# Side-chain changes in a nanobody designed against Pelistega indica lysozyme

The target was lysozyme from Pelistega indica: MTHQTAVATSAEGIKFISRWEGFSAKPYRDVVGVPTIGFGATYYPNGKRVTLNDAPITKEQGIELLKHTVQDFEDAVNTYVTVTLNQNQFDAIVSFAYNVGIEAFKKSTLLKLLNKGQPYAAAQEFLKWNKAGGKSIAGLSNRRKAEKELFLR

The starting nanobody, numbered sequentially along its chain: QVKLEESGGGSVQAGGSLRLSCAASGHISSLSWLGWFRQVPGKEREGVARINTLSGRTWYADSVRDRFTISQDNAKNTVYLQMNSLKLEDTAIYYCTLLVIRRSPYLGPYTVWGQGTQVTVSS

Folding the sequences together gives this model.
């Protein structure tokens, strides 16, 4: 039986992430004060951080920027996950890592369970990641549920 | 706390070569970019080259592509920029930088800057 291995985010995965990040043509400060543009980007491919004085971008430029910044998180998933992932699993994990950050992903019980070959137990771990600034946030809960659903699809 | 120590700058004639190094002390996040920005007085800092410390994936500005090469020694937390075929336009202060990607829901990305080293290319 041929195993399907995903190593890059699908077009559907990019659309999924873009839906949850939302789009801003102009730079703004996110909930923790970080300058942000497009679909949640905080830096450009050249390594410069987003600043509040940056020029507006189009949605198309935002998607291209997202594809570039997601590559860093694809690298992390491909490095830290030691089991085969199908495309839905890969896209969901990248969406998760993109939102929560790579050190959090690396240290997560989700990753540990996934690498032990326990994908259903790992899927439950998504739901625990629903806080910002110590507060439970409904938007994060909804996103984690959607990521879990995608992972299990 | 990460600190960056740069070396290797100096003066060279056009067409010559220099090699910059940047040693990071302290713990580097598992997903970071190490590399260089440069600044000509009166202009904005611009990215030159950087390498992803996890994957080894590289990025180069178009103006230096094919002339500069970035590499790393993960065991020593050191990156190197080999600068060949140097041009007068390459004269600038070169800053080693570490871009730390988002680490957790509560800690956003940040950038660490070295002190800068002068590179001067003369005719």
């Amino acid at each position: 039986m041929t195993h399907q291995t995903a190593v890059a985010t699908s077009a559907e995965g990019i659309k999924f992430i873009s839906r949850w990040e939302g789009f801003s043509a102009k730079p703004y400060r996110d909930v923790v004060g970080v300058p942000t543009i497009g679909f949640g980007a905080t830096y450009y491919p050249n390594g410069k951080r987003v600043t509040l004085n940056d020029a507006p971008i189009t949605k198309e430029q935002g998607i291209e920027l997202l594809k570039h910044t997601v590559q860093d998180f694809e690298d992390a998933v491909n490095t830290y996950v030691t089991v085969t992932l199908n495309q839905n699993q890969f896209d969901a994990i990248v969406s998760f890592a993109y939102n929560v950050g790579i050190e959090a992903f690396k240290k997560s019980t989700l990753l540990k369970l996934l690498n032990k070959g326990q994908p259903y137990a790992a899927a439950q771990e998504f739901l625990k990641w629903n806080k910002a600034g110590g507060k439970s946030i409904a938007g994060l809960s909804n996103r984690r549920k959607a990521e879990k659903e995608l992972f299990l699809r | 706390q990460v600190k960056l120590e740069e070396s290797g700058g100096g003066s060279v004639q056009a067409g010559g070569s220099l090699r910059l190094s940047c040693a990071a002390s302290g713990h580097i996040s598992s997903l970071s970019w190490l590399g260089w920005f440069r600044q000509v007085p009166g202009k904005e800092r611009e990215g030159v080259a950087r390498i992803n410390t996890l994957s080894g994936r590289t990025w180069y500005a178009d103006s230096v592509r094919d002339r500069f090469t970035i590499s790393q020694d993960n065991a020593k937390n050191t990156v190197y920029l080999q600068m060949n075929s140097l041009k007068l336009e390459d004269t600038a202060i070169y800053y080693c930088t570490l871009l730390v990607i988002r680490r957790s829901p509560y800690l956003g990305p940040y950038t660490v800057w070295g002190q800068g080293t002068q590179v001067t290319v003369s005719s």

All structures and outcomes here came from computed models and their interface scores, with nothing measured experimentally.

## CDR3 near target Glu103 and Val34

The first candidate changed Arg103 to Asn in the binder's CDR3 and was about level with the start by the score. Arginine had rested against target Glu103 and formed backbone-to-backbone hydrogen bonds with Glu103 and Ala104. Asparagine only grazed the target stretch from Val100 to Ala104, so the contacts did not explain the even result. The start remained the running best.

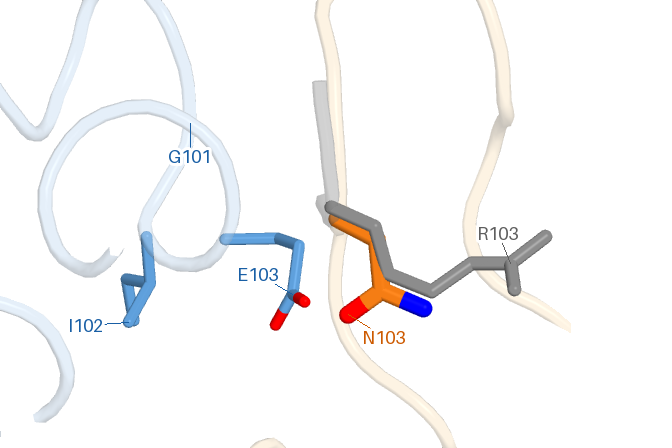
Arg103 to Asn beside target Gly101, Ile102 and Glu103, with the old side chain gray, the new one orange and target residues blue. The close-ups each come from a single predicted structure, whose polar contacts are dashed; the text follows the consensus of the predictions, so the two can differ.

Changing Pro109 to Leu, further along CDR3, was predicted to weaken binding and was not kept. Proline had fitted against target Val34, Thr42 and Arg49, whereas leucine met only Val34 and Thr42. The compact ring may have suited this surface better, or helped by restraining the loop's backbone.

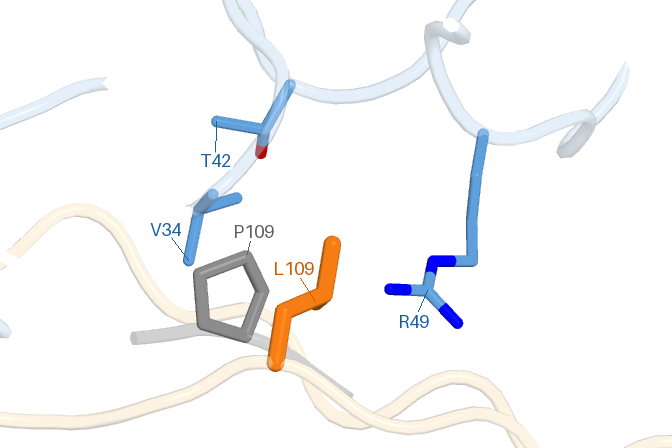
Pro109 to Leu, shown with target Val34, Thr42 and Arg49.

## CDR2 and the surfaces around target Pro45 and Ala76

A candidate with Leu54 to Gly in CDR2 was inferior by the score and was set aside. Leucine had covered Ala76, Thr79 and Tyr80 on a target helix, and glycine made no lasting contact. Binder Leu31 gained target Ala76 but lost Asp72, and binder Leu99 lost target Gly47. Uncovering the largely nonpolar helical patch was the likely cost.

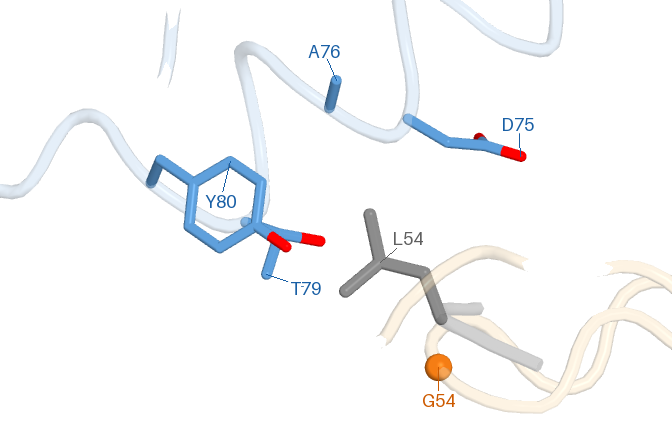
Leu54 to Gly opposite target Asp75, Ala76, Thr79 and Tyr80.

Arg50 to Ile and Arg57 to Asn in CDR2, together with Leu99 to Ser in CDR3, were predicted to weaken binding greatly and were dropped. Binder Arg50 had hydrogen-bonded to the backbone of target Pro45, Arg57 had formed a salt bridge with target Asp75, and Leu99 had lain against target Tyr43, Gly47 and Arg49. The candidate could not be placed reliably on the target, and the loss could not be divided among the changes.

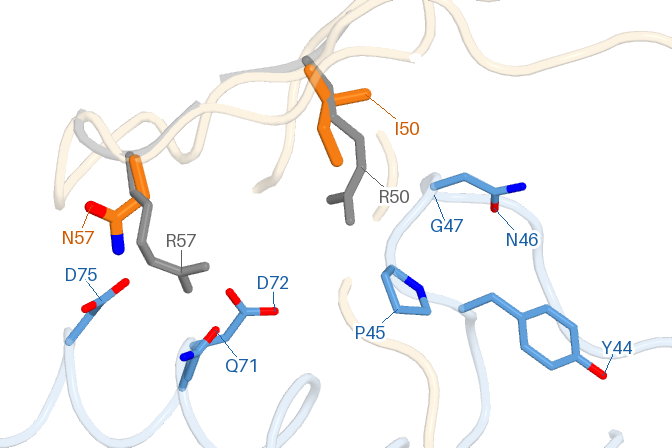
Arg50 to Ile and Arg57 to Asn, overlaid on the earlier pose near target Pro45, Asn46, Gln71 and Asp75.

## The binder loops facing target Asn99 to Ala104

Pro105 to Leu in CDR3 was predicted to strengthen binding, and this candidate became the running best. Proline had touched target Val100. Leucine kept that contact, reached target Asn99 and added a backbone-to-backbone hydrogen bond with Val100. Proline has no amide hydrogen to donate and restricts the chain's shape, so freeing the backbone may have mattered as much as enlarging the side chain.

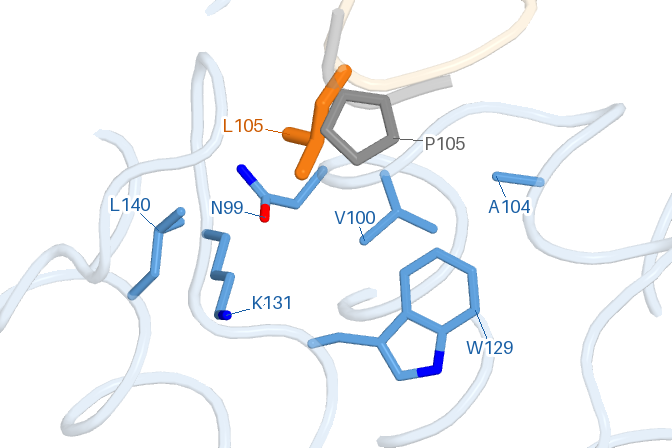
Pro105 to Leu among target Asn99, Val100, Trp129 and Leu140.

On that background, Arg103 to Ile was inferior by the score and was not adopted. Isoleucine still leaned on target Glu103 and kept the backbone hydrogen bond to Ala104, but lost the one to Glu103. That loss was an uncertain explanation, since asparagine had earlier given up these bonds without a clear penalty.

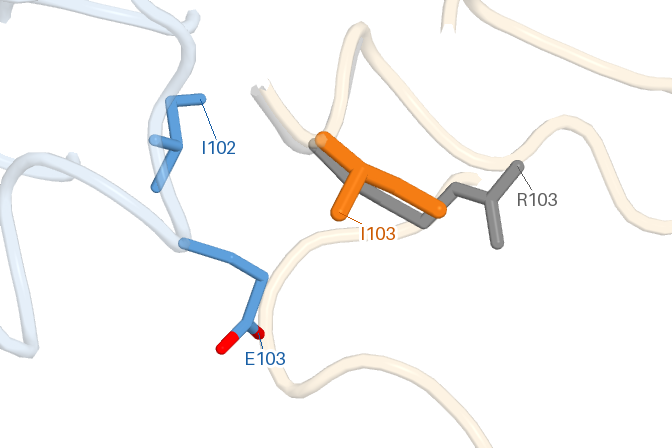
Arg103 to Ile next to target Ile102 and Glu103.

Pairing Ser29 to Tyr in CDR1 with Arg103 to Ile was predicted to weaken binding, leaving the running best unchanged. Tyrosine replaced serine's hydrogen bond to target Glu103 with packing, while isoleucine this time preserved the arginine's contacts. New hydrogen bonds joined binder Ser30 to target Lys106 and binder Trp59 to the backbone of target Pro45. These contacts gave no clear reason for the decline.

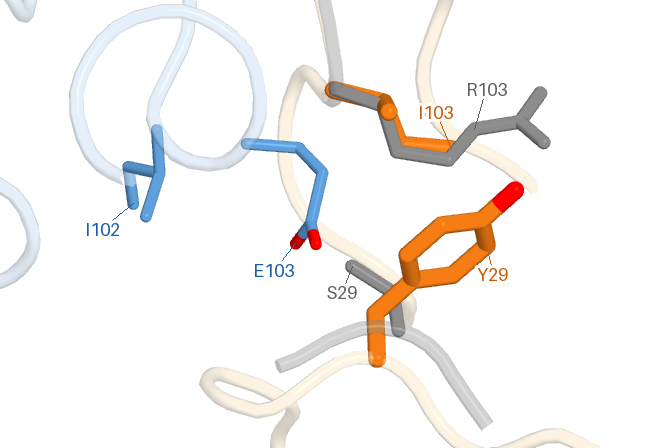
Ser29 to Tyr and Arg103 to Ile around target Ile102 and Glu103.

## CDR2 at the target's Pro45 loop

Arg50 to Asp, made alone, was far inferior by the score and was discarded. Arginine had lain along target Asn46 and Gly47 while hydrogen-bonding to the Pro45 backbone; with aspartate, no dependable complex emerged. A short, negative side chain has neither arginine's reach nor its ability to donate a hydrogen bond to a backbone carbonyl, which plausibly accounted for the loss.

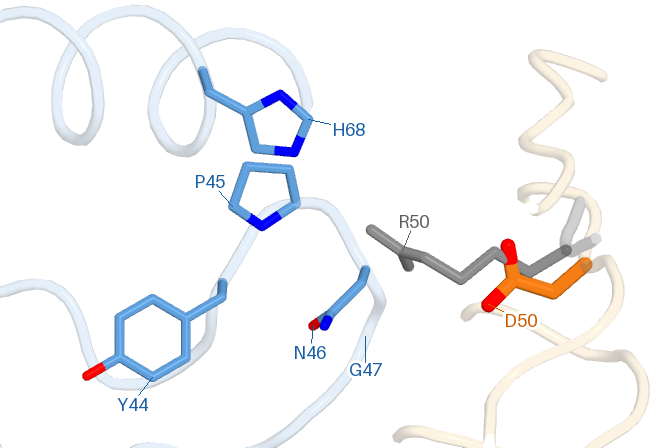
Arg50 to Asp by target Tyr44, Pro45, Asn46 and Gly47.

## The target helix from Gln71 to Tyr80 and its surroundings

The next candidate combined Ser29 to Tyr and Ser32 to Asn in CDR1 with Asn52 to Leu in CDR2. It was superior by the score, and all three changes joined Leu105 in the running best. Binder Asn52 had hydrogen-bonded to target Asp75, whereas leucine lay against Asp72 and Asp75. Binder Tyr29 again traded a hydrogen bond for packing on target Glu103, and position 32 had no persistent contact before or after.

Elsewhere, binder Leu31 gained target Phe73 and Ala76, and Arg103 formed a salt bridge with target Glu21. Binder Arg57 lost a hydrogen bond to target Gln71, while binder Trp59 and Arg102 lost their packing on target Pro45 and Gly101, respectively. Fuller coverage of the helix may have helped, but no single change could be credited.

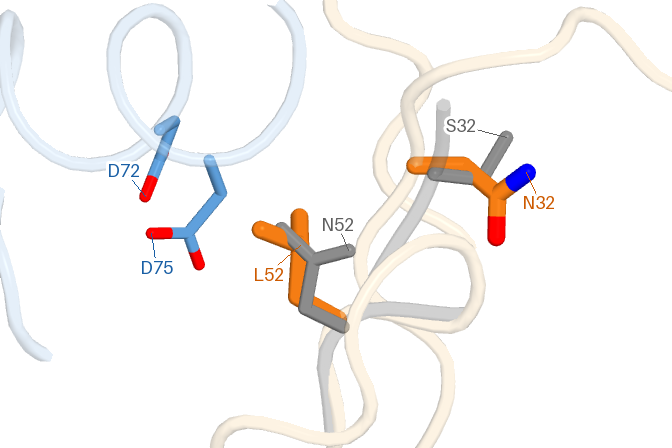
Asn52 to Leu and Ser32 to Asn, with target Asp72 and Asp75.

Leu31 to Asn in CDR1 plus Leu54 to Tyr in CDR2 was predicted to weaken binding sharply, and neither was retained. Binder Leu31 had nestled among target Asp72, Phe73, Ala76 and Ile102, with Leu54 over target Ala76, Thr79 and Tyr80. The new binding arrangement was too uncertain to interpret. A polar amide in a mostly hydrophobic site, an oversized ring on the helix, or both could have been responsible.

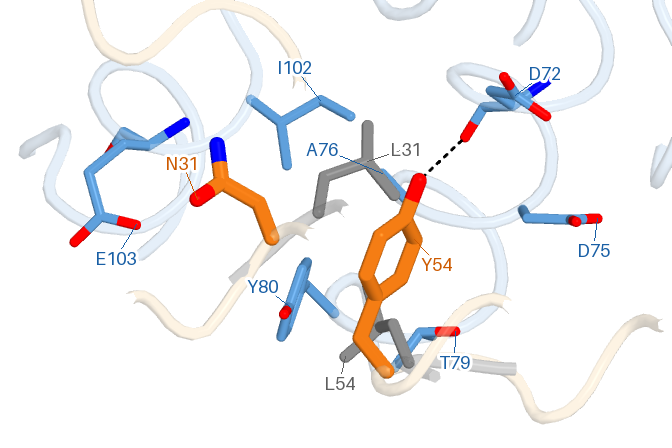
Leu31 to Asn and Leu54 to Tyr near target Asp72, Ala76, Tyr80 and Ile102.

With Leu54 to Ile in CDR2 and Leu107 to Gln in CDR3, binding was predicted to strengthen, and both changes entered the running best. Isoleucine covered target Ala76, Thr79 and Tyr80 as leucine had. Binder Leu107 had only brushed target Val32, and glutamine held no stable contact.

The larger shifts lay elsewhere in CDR3. Binder Arg102 regained its starting contacts with the target: a salt bridge to Asp30, packing on Gly101 and a backbone hydrogen bond with Ile102. Binder Arg103 gave up target Glu21, Tyr98 and Gly101. The loop may have settled more favorably, though the roles of the two changes were not separated.

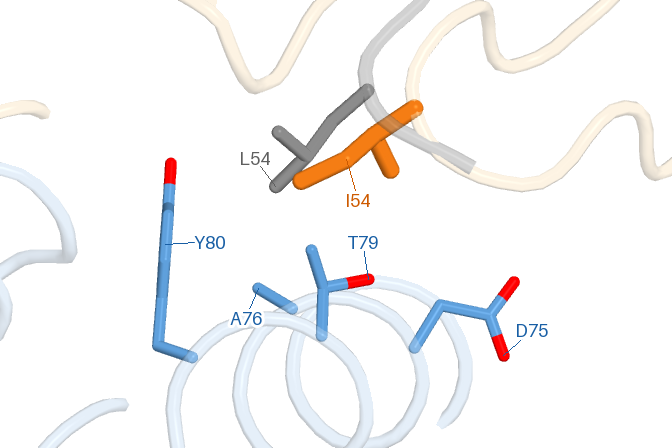
Leu54 to Ile facing target Asp75, Ala76, Thr79 and Tyr80.

Changing Arg57 to Thr in CDR2 gave a candidate far inferior by the score, which went no further. In the running best, this arginine lay against target Gln71, hydrogen-bonded to its backbone and formed salt bridges with Asp72 and Asp75. The threonine candidate had no trustworthy placement. Short and neutral, threonine probably could neither reach this acidic patch nor offset its charge.

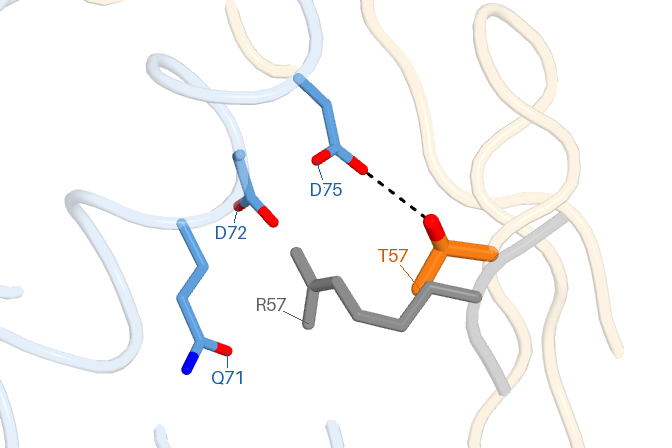
Arg57 to Thr alongside target Gln71, Asp72 and Asp75.

Trp33 to Arg, Ser55 to His and Tyr106 to Trp, one in each CDR, were together predicted to weaken binding greatly and were left behind. Binder Trp33 and Ser55 had touched and hydrogen-bonded to target Asp72 and Asp75, respectively. Binder Tyr106 had rested on target Val32 and Ala132 and hydrogen-bonded to the Gly133 backbone. Without a credible model of the complex, the cause stayed unresolved, although added positive charge near the acidic patch did not rescue this combination.

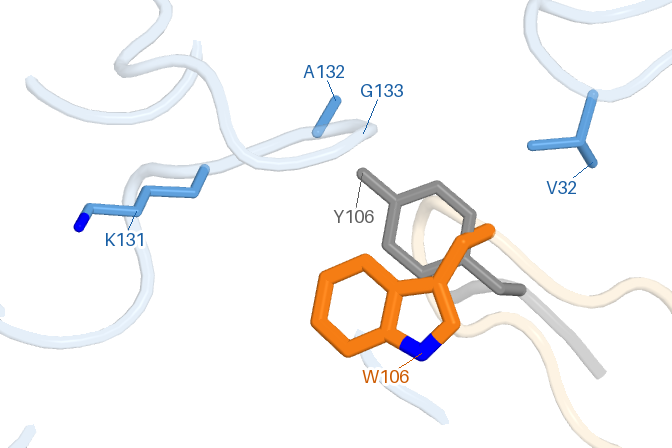
Tyr106 to Trp amid target Val32, Lys131, Ala132 and Gly133.

## CDR3 from position 103 to 110

Arg103 to Ile, now made on the updated running best, was predicted to leave binding about the same and was not carried forward. Isoleucine kept the packing and backbone hydrogen bond with target Glu103 but lost the bond to Ala104. Backbone bonds need no particular side chain, which may explain some tolerance here, but the contacts did not reveal why this change had fared worse before.

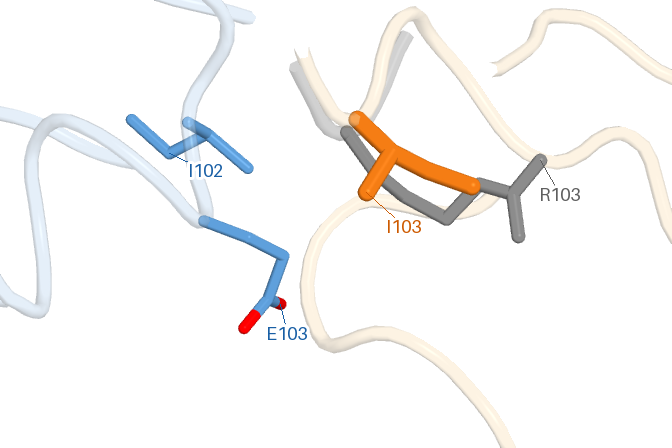
Arg103 to Ile, drawn with target Ile102 and Glu103.

A candidate carrying Ser104 to Asp, Gly108 to Asp and Tyr110 to Ile was inferior by the score, so the running best stood. Binder positions 104 and 110 still only skimmed the target, near Val100 and Arg49 respectively, while Asp108 pressed more closely on target Val34 than glycine had. Binder Ser30 and Leu99 gained contacts with target Lys106 and Gly47. However, binder Tyr29 left target Glu103, Arg102 lost its salt bridge to target Asp30, and Arg103 lost its backbone bond to target Ala104. The added negative charge may have unsettled the loop.

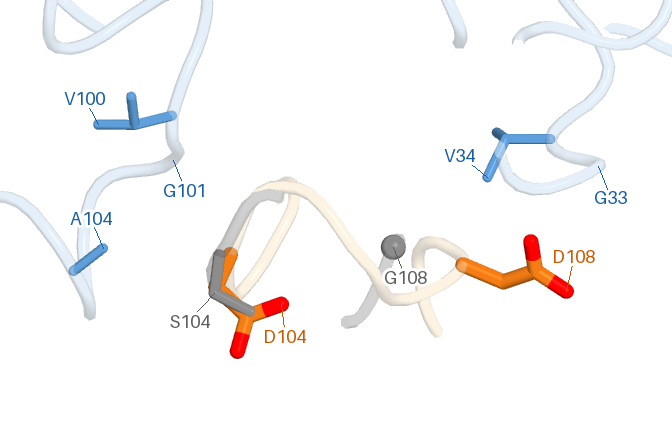
Ser104 to Asp and Gly108 to Asp near target Val34, Val100, Gly101 and Ala104.

## CDR1 and CDR2 around target Asp75 and Tyr80

Ser30 to Tyr in CDR1 with Arg57 to Tyr in CDR2 was predicted to weaken binding severely and was rejected. Binder Ser30 had hydrogen-bonded to target Tyr80, and Arg57 had paired with target Asp72 and Asp75. No convincing bound arrangement was found. Given the threonine result, losing the arginine may have been enough, so the effect of tyrosine at position 30 remained unknown.

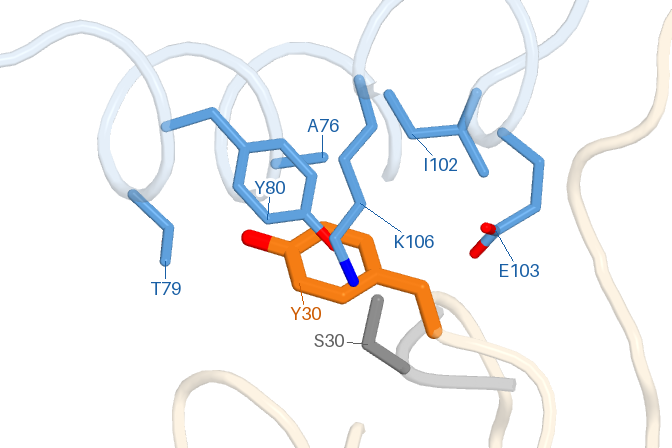
Ser30 to Tyr, superimposed on the earlier pose by target Tyr80, Ile102, Glu103 and Lys106.

Ser55 to Tyr in CDR2 was inferior by the score and was not taken up. Serine had hydrogen-bonded to target Asp75. Tyrosine lost that bond, spread across target Asp75, Ala76, Thr79 and Tyr80, and hydrogen-bonded to Tyr80. Binder Ser30 and Arg57 gained hydrogen bonds to target Lys106 and Gln71, but Ile54 lost target Ala76 and Thr79, and Arg50 lost target Asn46. The ring appeared to take over surface that its neighbor had already covered well.

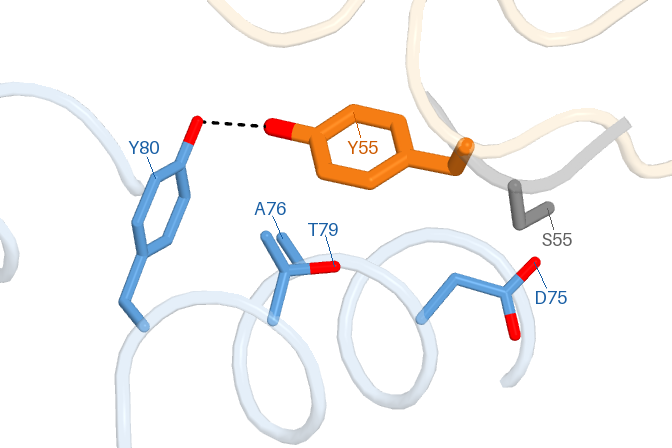
Ser55 to Tyr over target Asp75, Ala76, Thr79 and Tyr80.

## The whole interface

The overall best carried Ser29 to Tyr, Ser32 to Asn, Asn52 to Leu, Leu54 to Ile, Pro105 to Leu and Leu107 to Gln. It was far superior to the start by the score, and its interface was predicted with confidence.

Its sequence: QVKLEESGGGSVQAGGSLRLSCAASGHIYSLNWLGWFRQVPGKEREGVARILTISGRTWYADSVRDRFTISQDNAKNTVYLQMNSLKLEDTAIYYCTLLVIRRSLYQGPYTVWGQGTQVTVSS

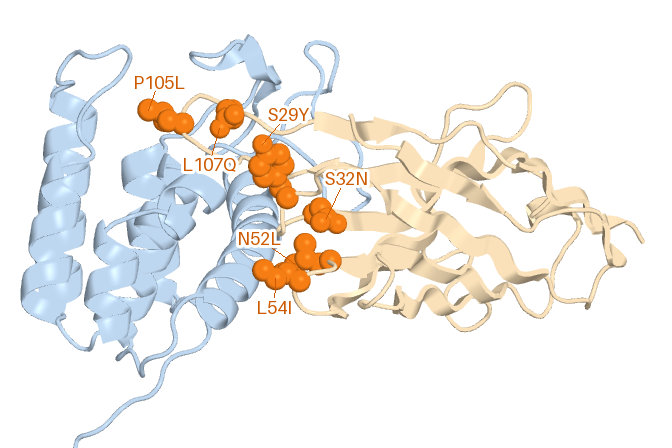
The final complex, with the target pale blue, the binder pale orange and side chains that differ from the start as orange spheres.

The predictions favored long, positive side chains at binder positions 50 and 57, where single replacements of arginine were very costly. Arg50 engaged the backbone of the target's Pro45 loop, and Arg57 met target Asp72 and Asp75. Along that helix, they favored an aliphatic residue at binder position 54 for target Ala76, Thr79 and Tyr80, with a small hydrogen-bonding residue at 55. Binder Leu31, Trp33 and Leu52 added packing there, though each was changed only in combination.

In CDR3, the predictions favored leucine over proline at 105, where the backbone bond to target Val100 persisted in the final model, but proline over leucine at 109. The best candidate also paired binder Arg102 with target Asp30 and ran the loop's backbone along target Ile102 to Ala104. The computed results argued against replacing the CDR2 arginines, removing the side chain at 54, crowding it with a large ring at 55 and, less certainly, adding acidic residues to CDR3.